Substitutions in a nanobody against Rho termination factor-like N-terminal domain-containing protein

Target, Rho termination factor-like N-terminal domain-containing protein (possibly one domain of it): MPKYTVTNNAFLVQDGKVFKAGETIELTAEQAERLGNKVEATSETELSGKTVKELKEEAKMANIEGYSQMNKEELIAALAKDGEQEDEAAPTEDGEQD

Starting nanobody, numbered sequentially along the chain: QVQLQESGGGLVQAGGSLRLSCAASRSILRYYPMNWYRQPPGMQRELVATISNKGRTDYADSVKGRFTISRDRARNTVYLQMNSLKPEDTGVYYCNAYRYKREIGKEYDYWGQGTQVTVSS

This is the structural model for those sequences.
């Protein structure tokens, strides 16, 4: 079942349960289309629709070590994990940040 | 290779508005924080705005309330909406994609060629 993230400034109710911004909800593609920008496909949902060739191109971009040896499921997992990386401070300020 | 291309610069009267765009050659917004920098004439380049790969934004004090950074992940594009422009905002504006992968100690740093913004009084 495709998974979506509730976007900032929104919350949804499904089957009596509340889903807040940042939480994952299972939706059909049709339900997600009707909700528009209130939901966003999870990284895994977006990535699962890609070919291995496309996933390898993204993994190269994301600087994933060993991507050329990975199968589709490994690529999706690595890319999803990398995309969940926490924000870093802006790189070019001279200062004591980080 | 990531290539970044800025557009939307130009000449504008003080008090006016411009919207800058930065198109990335690859799907990177899921993985890279994106930044706007500017370089005023004869001065050092300075950070203007950031948007994280998660959508969190931050701004230099000099532009807070006037500038808004945003993104369109589907088009792989980052925007800078600049309102209430002042002559001090004049400079070359650069798009930047930066990440530091602490686990391997590597930086990944990509820059556009810049777009000129000139604010006349």
């Amino acid at each position: 079942m495709p998974k979506y993230t509730v976007t900032n400034n929104a919350f949804l109710v499904q089957d009596g349960k509340v889903f807040k911004a940042g939480e994952t909800i299972e939706l059909t593609a049709e339900q997600a289309e009707r909700l528009g920008n209130k939901v966003e496909a999870t990284s895994e949902t977006e990535l699962s629709g890609k070919t291995v060739k496309e996933l390898k191109e993204e993994a190269k971009m994301a600087n994933i070590e060993g991507y050329s040896q990975m199968n589709k499921e490994e690529l999706i997992a690595a890319l999803a994990k990398d995309g969940e990386q926490e924000d870093e401070a802006a790189p070019t300020e001279d200062g004591e940040q980080d | 290779q990531v290539q970044l291309q800025e557009s939307g610069g130009g000449l504008v009267q003080a008090g006016g508005s411009l919207r800058l765009s930065c198109a990335a050659s690859r799907s990177i917004l899921r993985y890279y924080p994106m930044n706007w920098y500017r370089q005023p004439p004869g001065m050092q380049r300075e950070l203007v705005a950031t948007i994280s790969n998660k959508g969190r934004t931050d701004y230099a004090d000099s532009v807070k309330g006037r500038f808004t950074i945003s993104r369109d992940r589907a088009r792989n594009t980052v925007y800078l909406q600049m309102n209430s422009l002042k002559p001090e905002d004049t400079g070359v504006y650069y798009c930047n994609a930066y990440r530091y992968k602490r686990e391997i100690g590597k930086e990944y740093d990509y820059w556009g060629q810049g777009t000129q913004v000139t604010v006349s009084s």

All structures here were predicted, and every binding outcome was computed from their interfaces rather than measured.

1. R30S, N53Y and R56S together sharply lowered predicted affinity. In the starting design, CDR1's Arg30 formed salt bridges with the target's Glu46 and Glu58. In CDR2, Asn53 hydrogen-bonded to the target's Gly83 backbone, while Arg56 only grazed its Asp87. The variant could not be placed reliably. Removing positive charge opposite an acidic surface was a plausible cause, and the starting design remained the current lead.

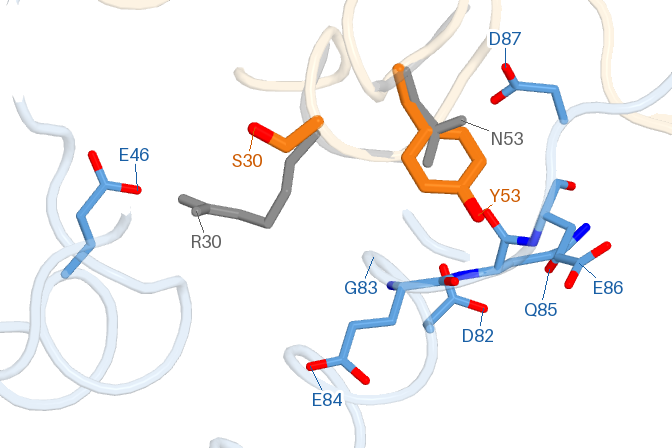
N53Y and R30S, overlaid on the earlier pose near the target's Glu46 and Asp82 to Asp87, with old side chains gray, new ones orange and target residues blue. Throughout, dashed lines are the polar contacts of just the one model drawn; a bond that most other predictions lack is treated as absent in the text.

2. Computationally, the binder carrying Y31H and I104L bound far less favorably than the current lead. Tyr31 in CDR1 had hydrogen-bonded to the target's Glu58 and nestled against Glu58, Ala62, Leu79, Asp82 and Gly83. Ile104 in CDR3 had merely brushed the target's Glu65. No dependable pose emerged to show which substitution was responsible, and both were dropped.

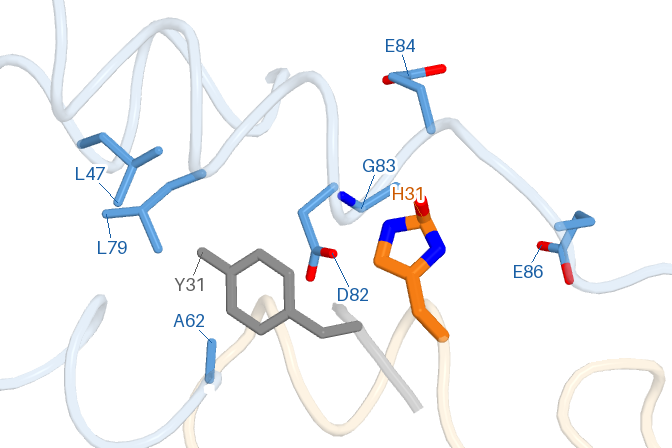
Y31H near the target's Ala62, Leu79, Asp82 and Gly83.

3. For I28F, R56P and K101N, the model expected binding to fall steeply. The binder's Ile28 had rested on the target's Met61, and Arg56 was peripheral. Lys101 in CDR3 had bonded to the backbone of the target's Ala62 and Asn63 and paired with Asp82. Neutral asparagine could not supply that salt bridge, and proline may have strained CDR2, but the pose was too uncertain to tell. None was kept.

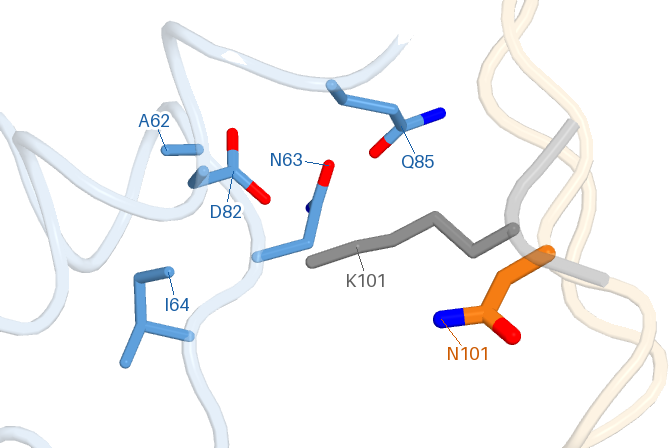
K101N, overlaid on the earlier pose beside the target's Ala62, Asn63 and Asp82.

4. R30T with R99Q cut predicted affinity heavily. The binder's Arg30 had paired with the target's Glu46 and Glu58, while Arg99 in CDR3 had reached the target's Asp82 and Ala62 backbone. Both replacements were polar but neutral, ruling out those salt bridges. With no credible pose, their separate effects were unclear, and the current lead stood.

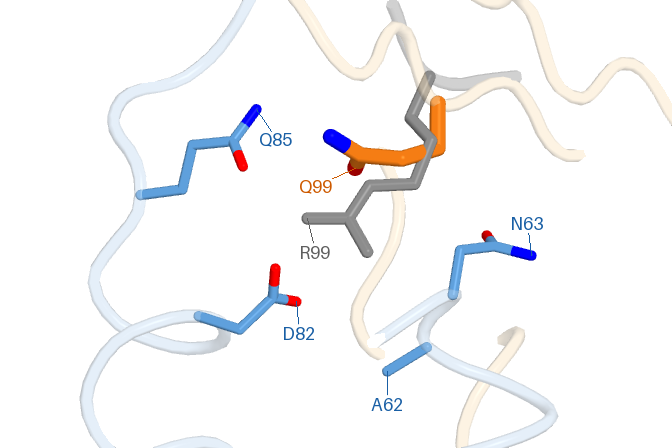
R99Q, overlaid on the earlier pose near the target's Ala62, Asn63 and Asp82.

5. The binder with I28Y, Y98M and R99T compared very poorly with the current lead in the prediction. Its Ile28 had lain against the target's Met61, Tyr98 against Pro91, and Arg99 against Ala62 and Asp82. The set added a ring in CDR1 while removing a ring and a charge from CDR3. No trustworthy complex was available to explain the loss, and the set was discarded.

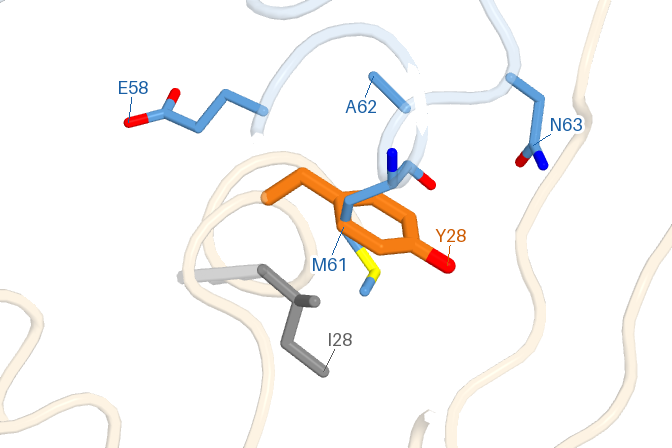
I28Y, overlaid on the earlier pose beside the target's Glu58, Met61 and Ala62.

6. With Y31S and N53H, expected binding dropped a long way. Serine was probably too small to cover the patch around the target's Ala62 and Leu79 where Tyr31 had sat. Histidine may also have disturbed the bond from the binder's Asn53 to the target's Gly83 backbone. The placement was too unreliable to check either idea, and neither was retained.

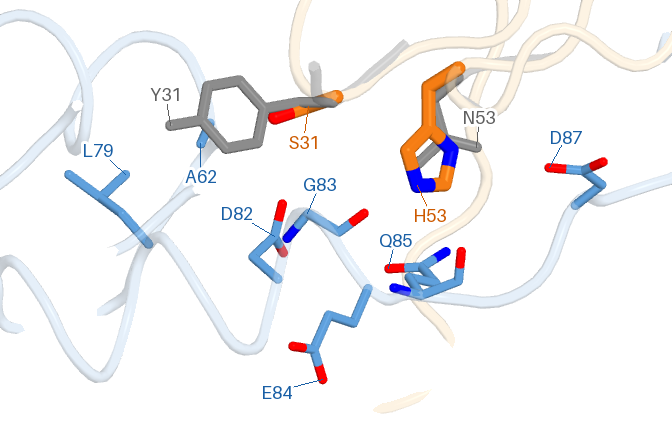
Y31S and N53H, overlaid on the earlier pose near the target's Ala62, Leu79 and Gly83.

7. R26G and R102G greatly reduced predicted affinity. Arg26 in CDR1 had leaned on the target's Met61, and Arg102 in CDR3 had formed a salt bridge with its Glu88. Glycine removed both side chains and could have loosened both loops. The variant found no convincing pose, so the starting design stayed in front.

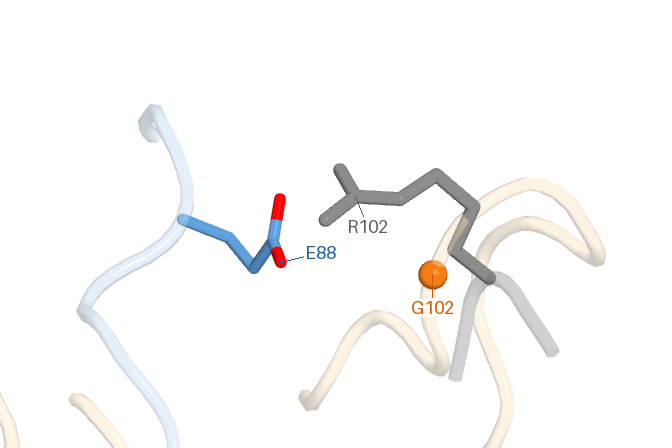
R102G, overlaid on the earlier pose beside the target's Glu88.

8. Computationally, the binder carrying Y31H, T57I and Y98M bound more favorably than the current lead, and replaced it. His31 kept the hydrogen bond to the target's Glu58 and most of the tyrosine's packing, and added a hydrogen bond to Asp82. An imidazole, with a nitrogen on each side, plausibly suited a site between carboxylates. Position 57 in CDR2 had no persistent contact before or after, and Met98 gave up the packing on the target's Pro91. The binder's Arg26 moved from the target's Met61 to a salt bridge with Glu46, and its Ser27 bonded to Glu58. Y31H and Y98M had each appeared in a losing set, so context evidently mattered, and no single substitution could take the credit.

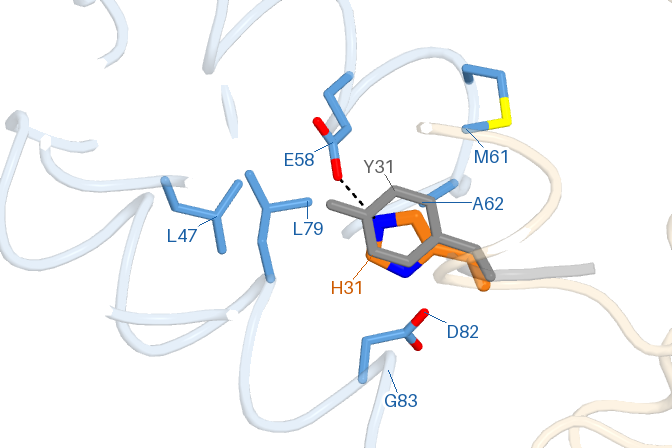
Y31H among the target's Glu58, Ala62, Leu79 and Asp82.

9. For R30L and H31Y, the model expected a large fall in binding. The binder's Arg30 had been bonding to the target's Ser43, Glu46 and Glu58 and touching its Leu47, despite the like charge of Lys50 nearby. Leucine could offer only packing, and restoring tyrosine put His31's bond to the target's Asp82 at risk. No reliable pose resulted, and the current lead was unchanged.

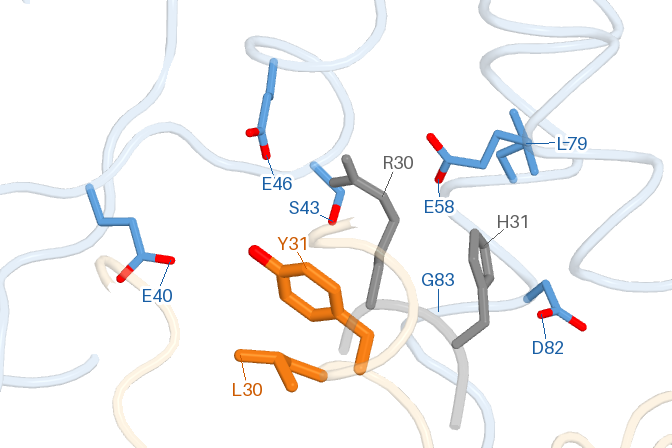
H31Y and R30L, overlaid on the earlier pose near the target's Ser43, Glu46, Glu58 and Asp82.

10. Y32F with P33A left predicted affinity about the same. Without its hydroxyl, CDR1's residue 32 lost hydrogen bonds to the target's Asn63 and Met61 backbone and only skimmed Met61. Ala33, like the proline, hardly reached the target. The pose shifted: the binder's Arg26 returned from Glu46 to Met61, Ser27 lost its bond to Glu58, Arg30 packed on Ser43, and framework Arg71 paired with Glu40. Gains may have offset losses, and the pair was not adopted.

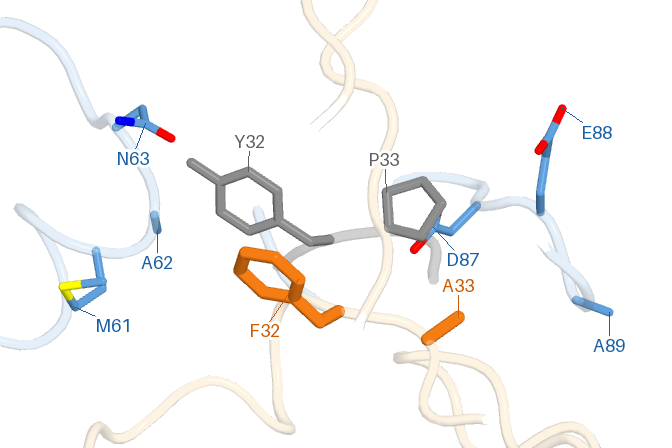
Y32F and P33A near the target's Met61, Asn63, Glu88 and Ala89.

11. In the prediction, the binder with P33R alone outperformed the current lead and took its place. Pro33 in CDR1 had scarcely touched the target's Glu88, whereas the long, positive arginine formed a salt bridge with Asp87 in the same acidic loop. The pose shifted, with the same surrounding changes as in step 10. Since those had brought no net gain there, the new charge was a likely source of the improvement.

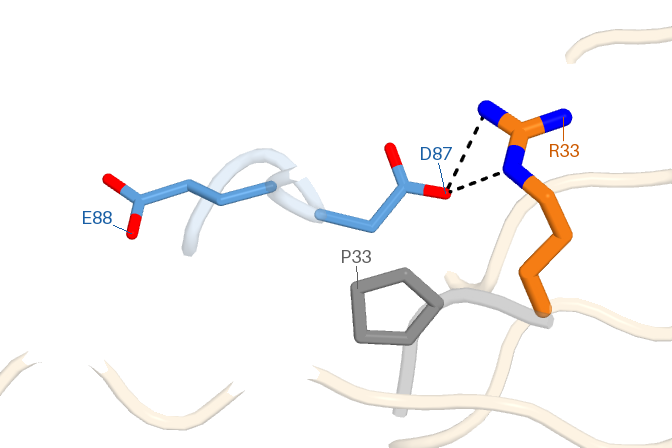
P33R beside the target's Asp87 and Glu88.

12. With R30P and Y108V, binding was expected to weaken drastically. Proline removed the binder's Arg30 from its network with the target's Ser43, Glu46 and Glu58 and restricted the CDR1 backbone. Valine lacked the ring and hydroxyl of CDR3's Tyr108, which had packed against and bonded to the target's Asn63. Either could have accounted for the uncertain pose, and both were rejected.

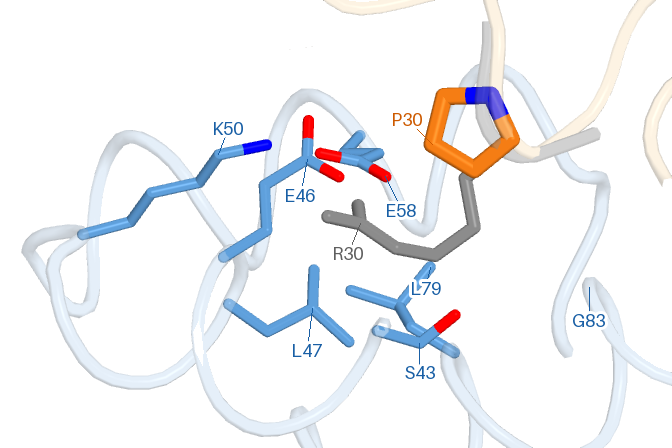
R30P near the target's Ser43, Glu46, Leu47 and Glu58.

13. R102K made little difference to predicted affinity. The binder's Arg102 had paired with the target's Glu88, while the lysine only brushed Asp87. Meanwhile, the binder's Arg33 bonded to the target's Ala89 backbone, and both Arg33 and Asn35 settled on Pro91. The Glu88 salt bridge therefore seemed replaceable, at least with the positive charge preserved. The current lead kept Arg102.

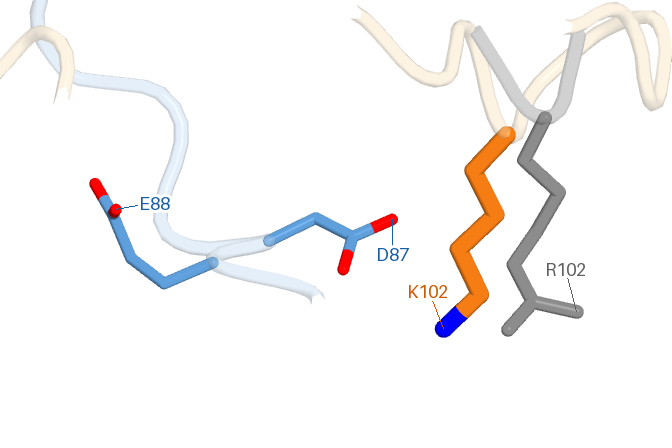
R102K near the target's Asp87 and Glu88.

14. Computationally, the binder carrying N53R and R99E bound better than the current lead and succeeded it. Asn53 had bonded to the backbone of the target's Gly83 and Gln85. Arg53 instead engaged Asp82 through a salt bridge and a backbone hydrogen bond, and lay along Gln85. Glu99 gave up Arg99's contacts with the target's Asp82 and Ala62 but still bonded to Asn63. CDR2 thus appeared to take over a charge pairing from CDR3, which could explain why replacing Arg99 was tolerated here but not in the earlier sets. The binder's Arg33 and Asn35 gained packing on Pro91, and framework Tyr37 bonded to the Thr92 backbone, while some contacts with Met61 and Asn63 faded. Neither substitution was tested alone.

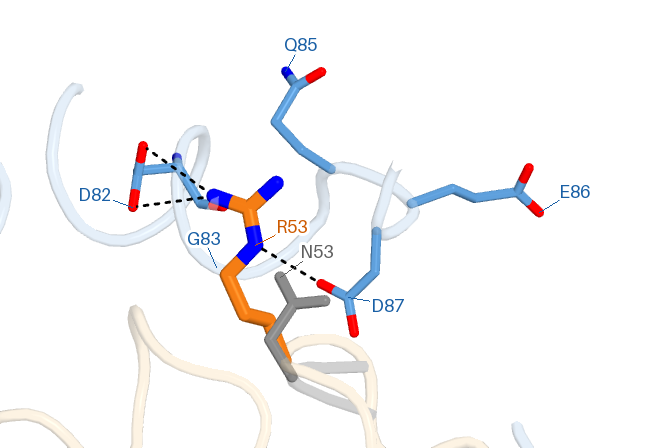
N53R beside the target's Asp82, Gly83 and Gln85.

15. For T50L and I57T in CDR2, the model expected binding to decline sharply. Thr50 had packed on the target's Pro91, which leucine hardly reached. Thr57 traded isoleucine's packing on the target's Asn8 for a hydrogen bond. The binder's Arg33 and Asn35 also left Pro91, and Tyr37 lost the Thr92 backbone. The larger leucine may have unseated this stretch of the target, although its effect was not isolated. Both were dropped.

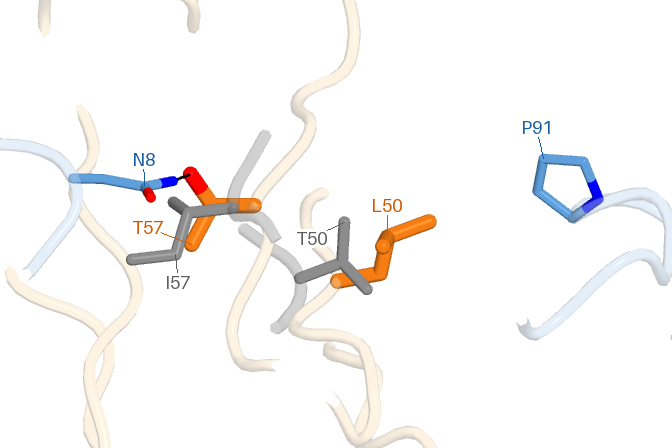
I57T and T50L with the target's Asn8 and Pro91.

16. R30Q, I57R and D109T lowered predicted affinity by a wide margin. Glutamine could hydrogen-bond but could not reproduce Arg30's salt bridges to the target's Glu46 and Glu58. The binder's Ile57 had rested on the target's Asn8, and CDR3's Asp109 had only grazed Gly95 and Gln97. As with the earlier replacements of Arg30, no dependable pose emerged, and the current lead held.

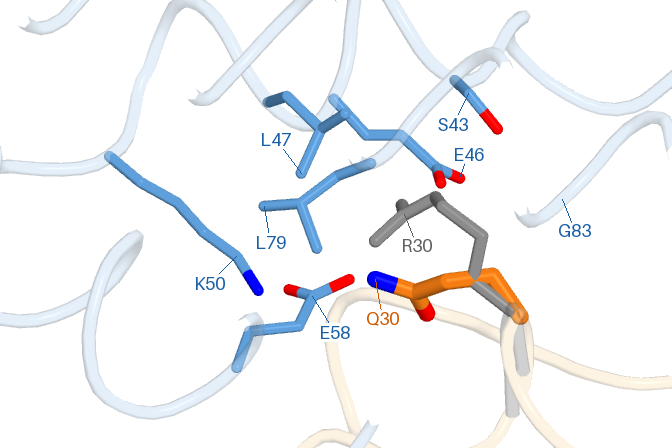
R30Q, overlaid on the earlier pose near the target's Ser43, Glu46, Lys50 and Glu58.

17. The binder with S27L alone fared far worse than the current lead computationally. Ser27 in CDR1 had sat against the target's Glu58, but leucine made no lasting contact. The binder's Ile28 moved onto Glu58, His31 lost its hydrogen bond there, and Arg26 and Arg30 lost their packing on Met61 and Ser43. A bulky hydrophobic side chain apparently fitted poorly beside the carboxylate and disturbed its neighbors. Ser27 was kept.

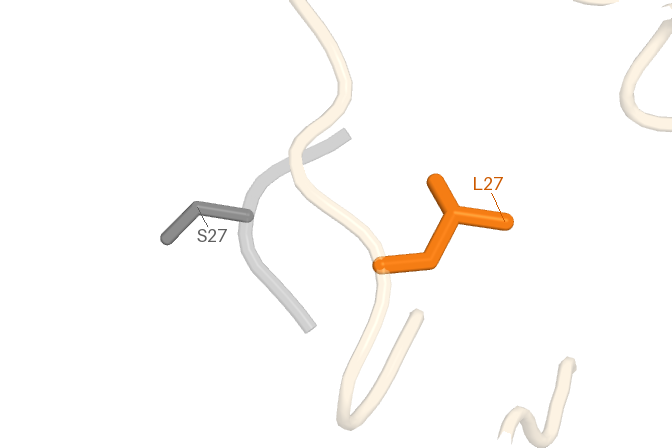
S27L, with the earlier binder overlaid on the new pose and no target residue near enough to be drawn.

The best design overall came from step 14 and carried Y31H, P33R, N53R, T57I, Y98M and R99E. It had a confidently modelled interface and was predicted to bind far better than the start.

Its sequence: QVQLQESGGGLVQAGGSLRLSCAASRSILRHYRMNWYRQPPGMQRELVATISRKGRIDYADSVKGRFTISRDRARNTVYLQMNSLKPEDTGVYYCNAMEYKREIGKEYDYWGQGTQVTVSS

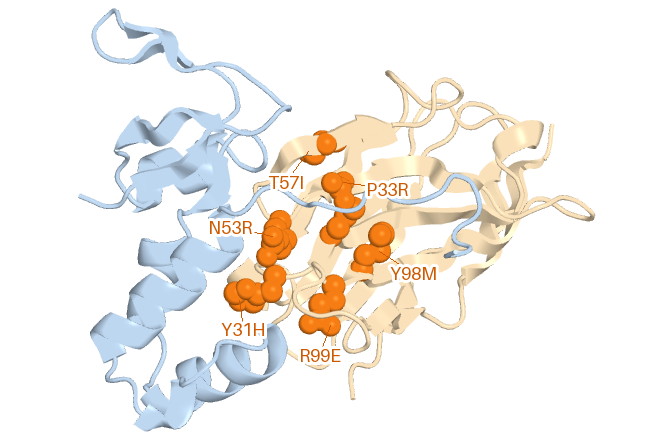
The whole final complex, with the target pale blue, the binder pale orange and side chains differing from the start as orange spheres.

On this acidic target, the predictions favored well-placed positive charge. Binder Arg30 faced the target's Glu46 and Glu58, supported by framework Arg71 and Arg73 around Glu40 and Glu46. Arg53 served the target's Asp82, in combination with Glu99 at Asn63. Between the target's Glu58 and Asp82, the favored design placed His31, a ring that could both pack and hydrogen-bond, with small Ser27 nearby and Arg26 and Ile28 on the target's Met61.

Along the target's C-terminal tail, the predictions favored close packing and backbone hydrogen bonds. Binder Arg33, which first paired with Asp87, ended up on the target's Pro91 alongside Asn35, Leu47, Thr50 and Met98, while framework Tyr37, Gln44 and Arg45 held the stretch from Thr92 to Gly95.

The clearest thing to avoid was leucine at binder position 27. With less certainty, since the substitutions came in groups, the predictions also argued against replacing Arg30, shrinking residue 31 to serine, putting aromatics at 28 or enlarging Thr50.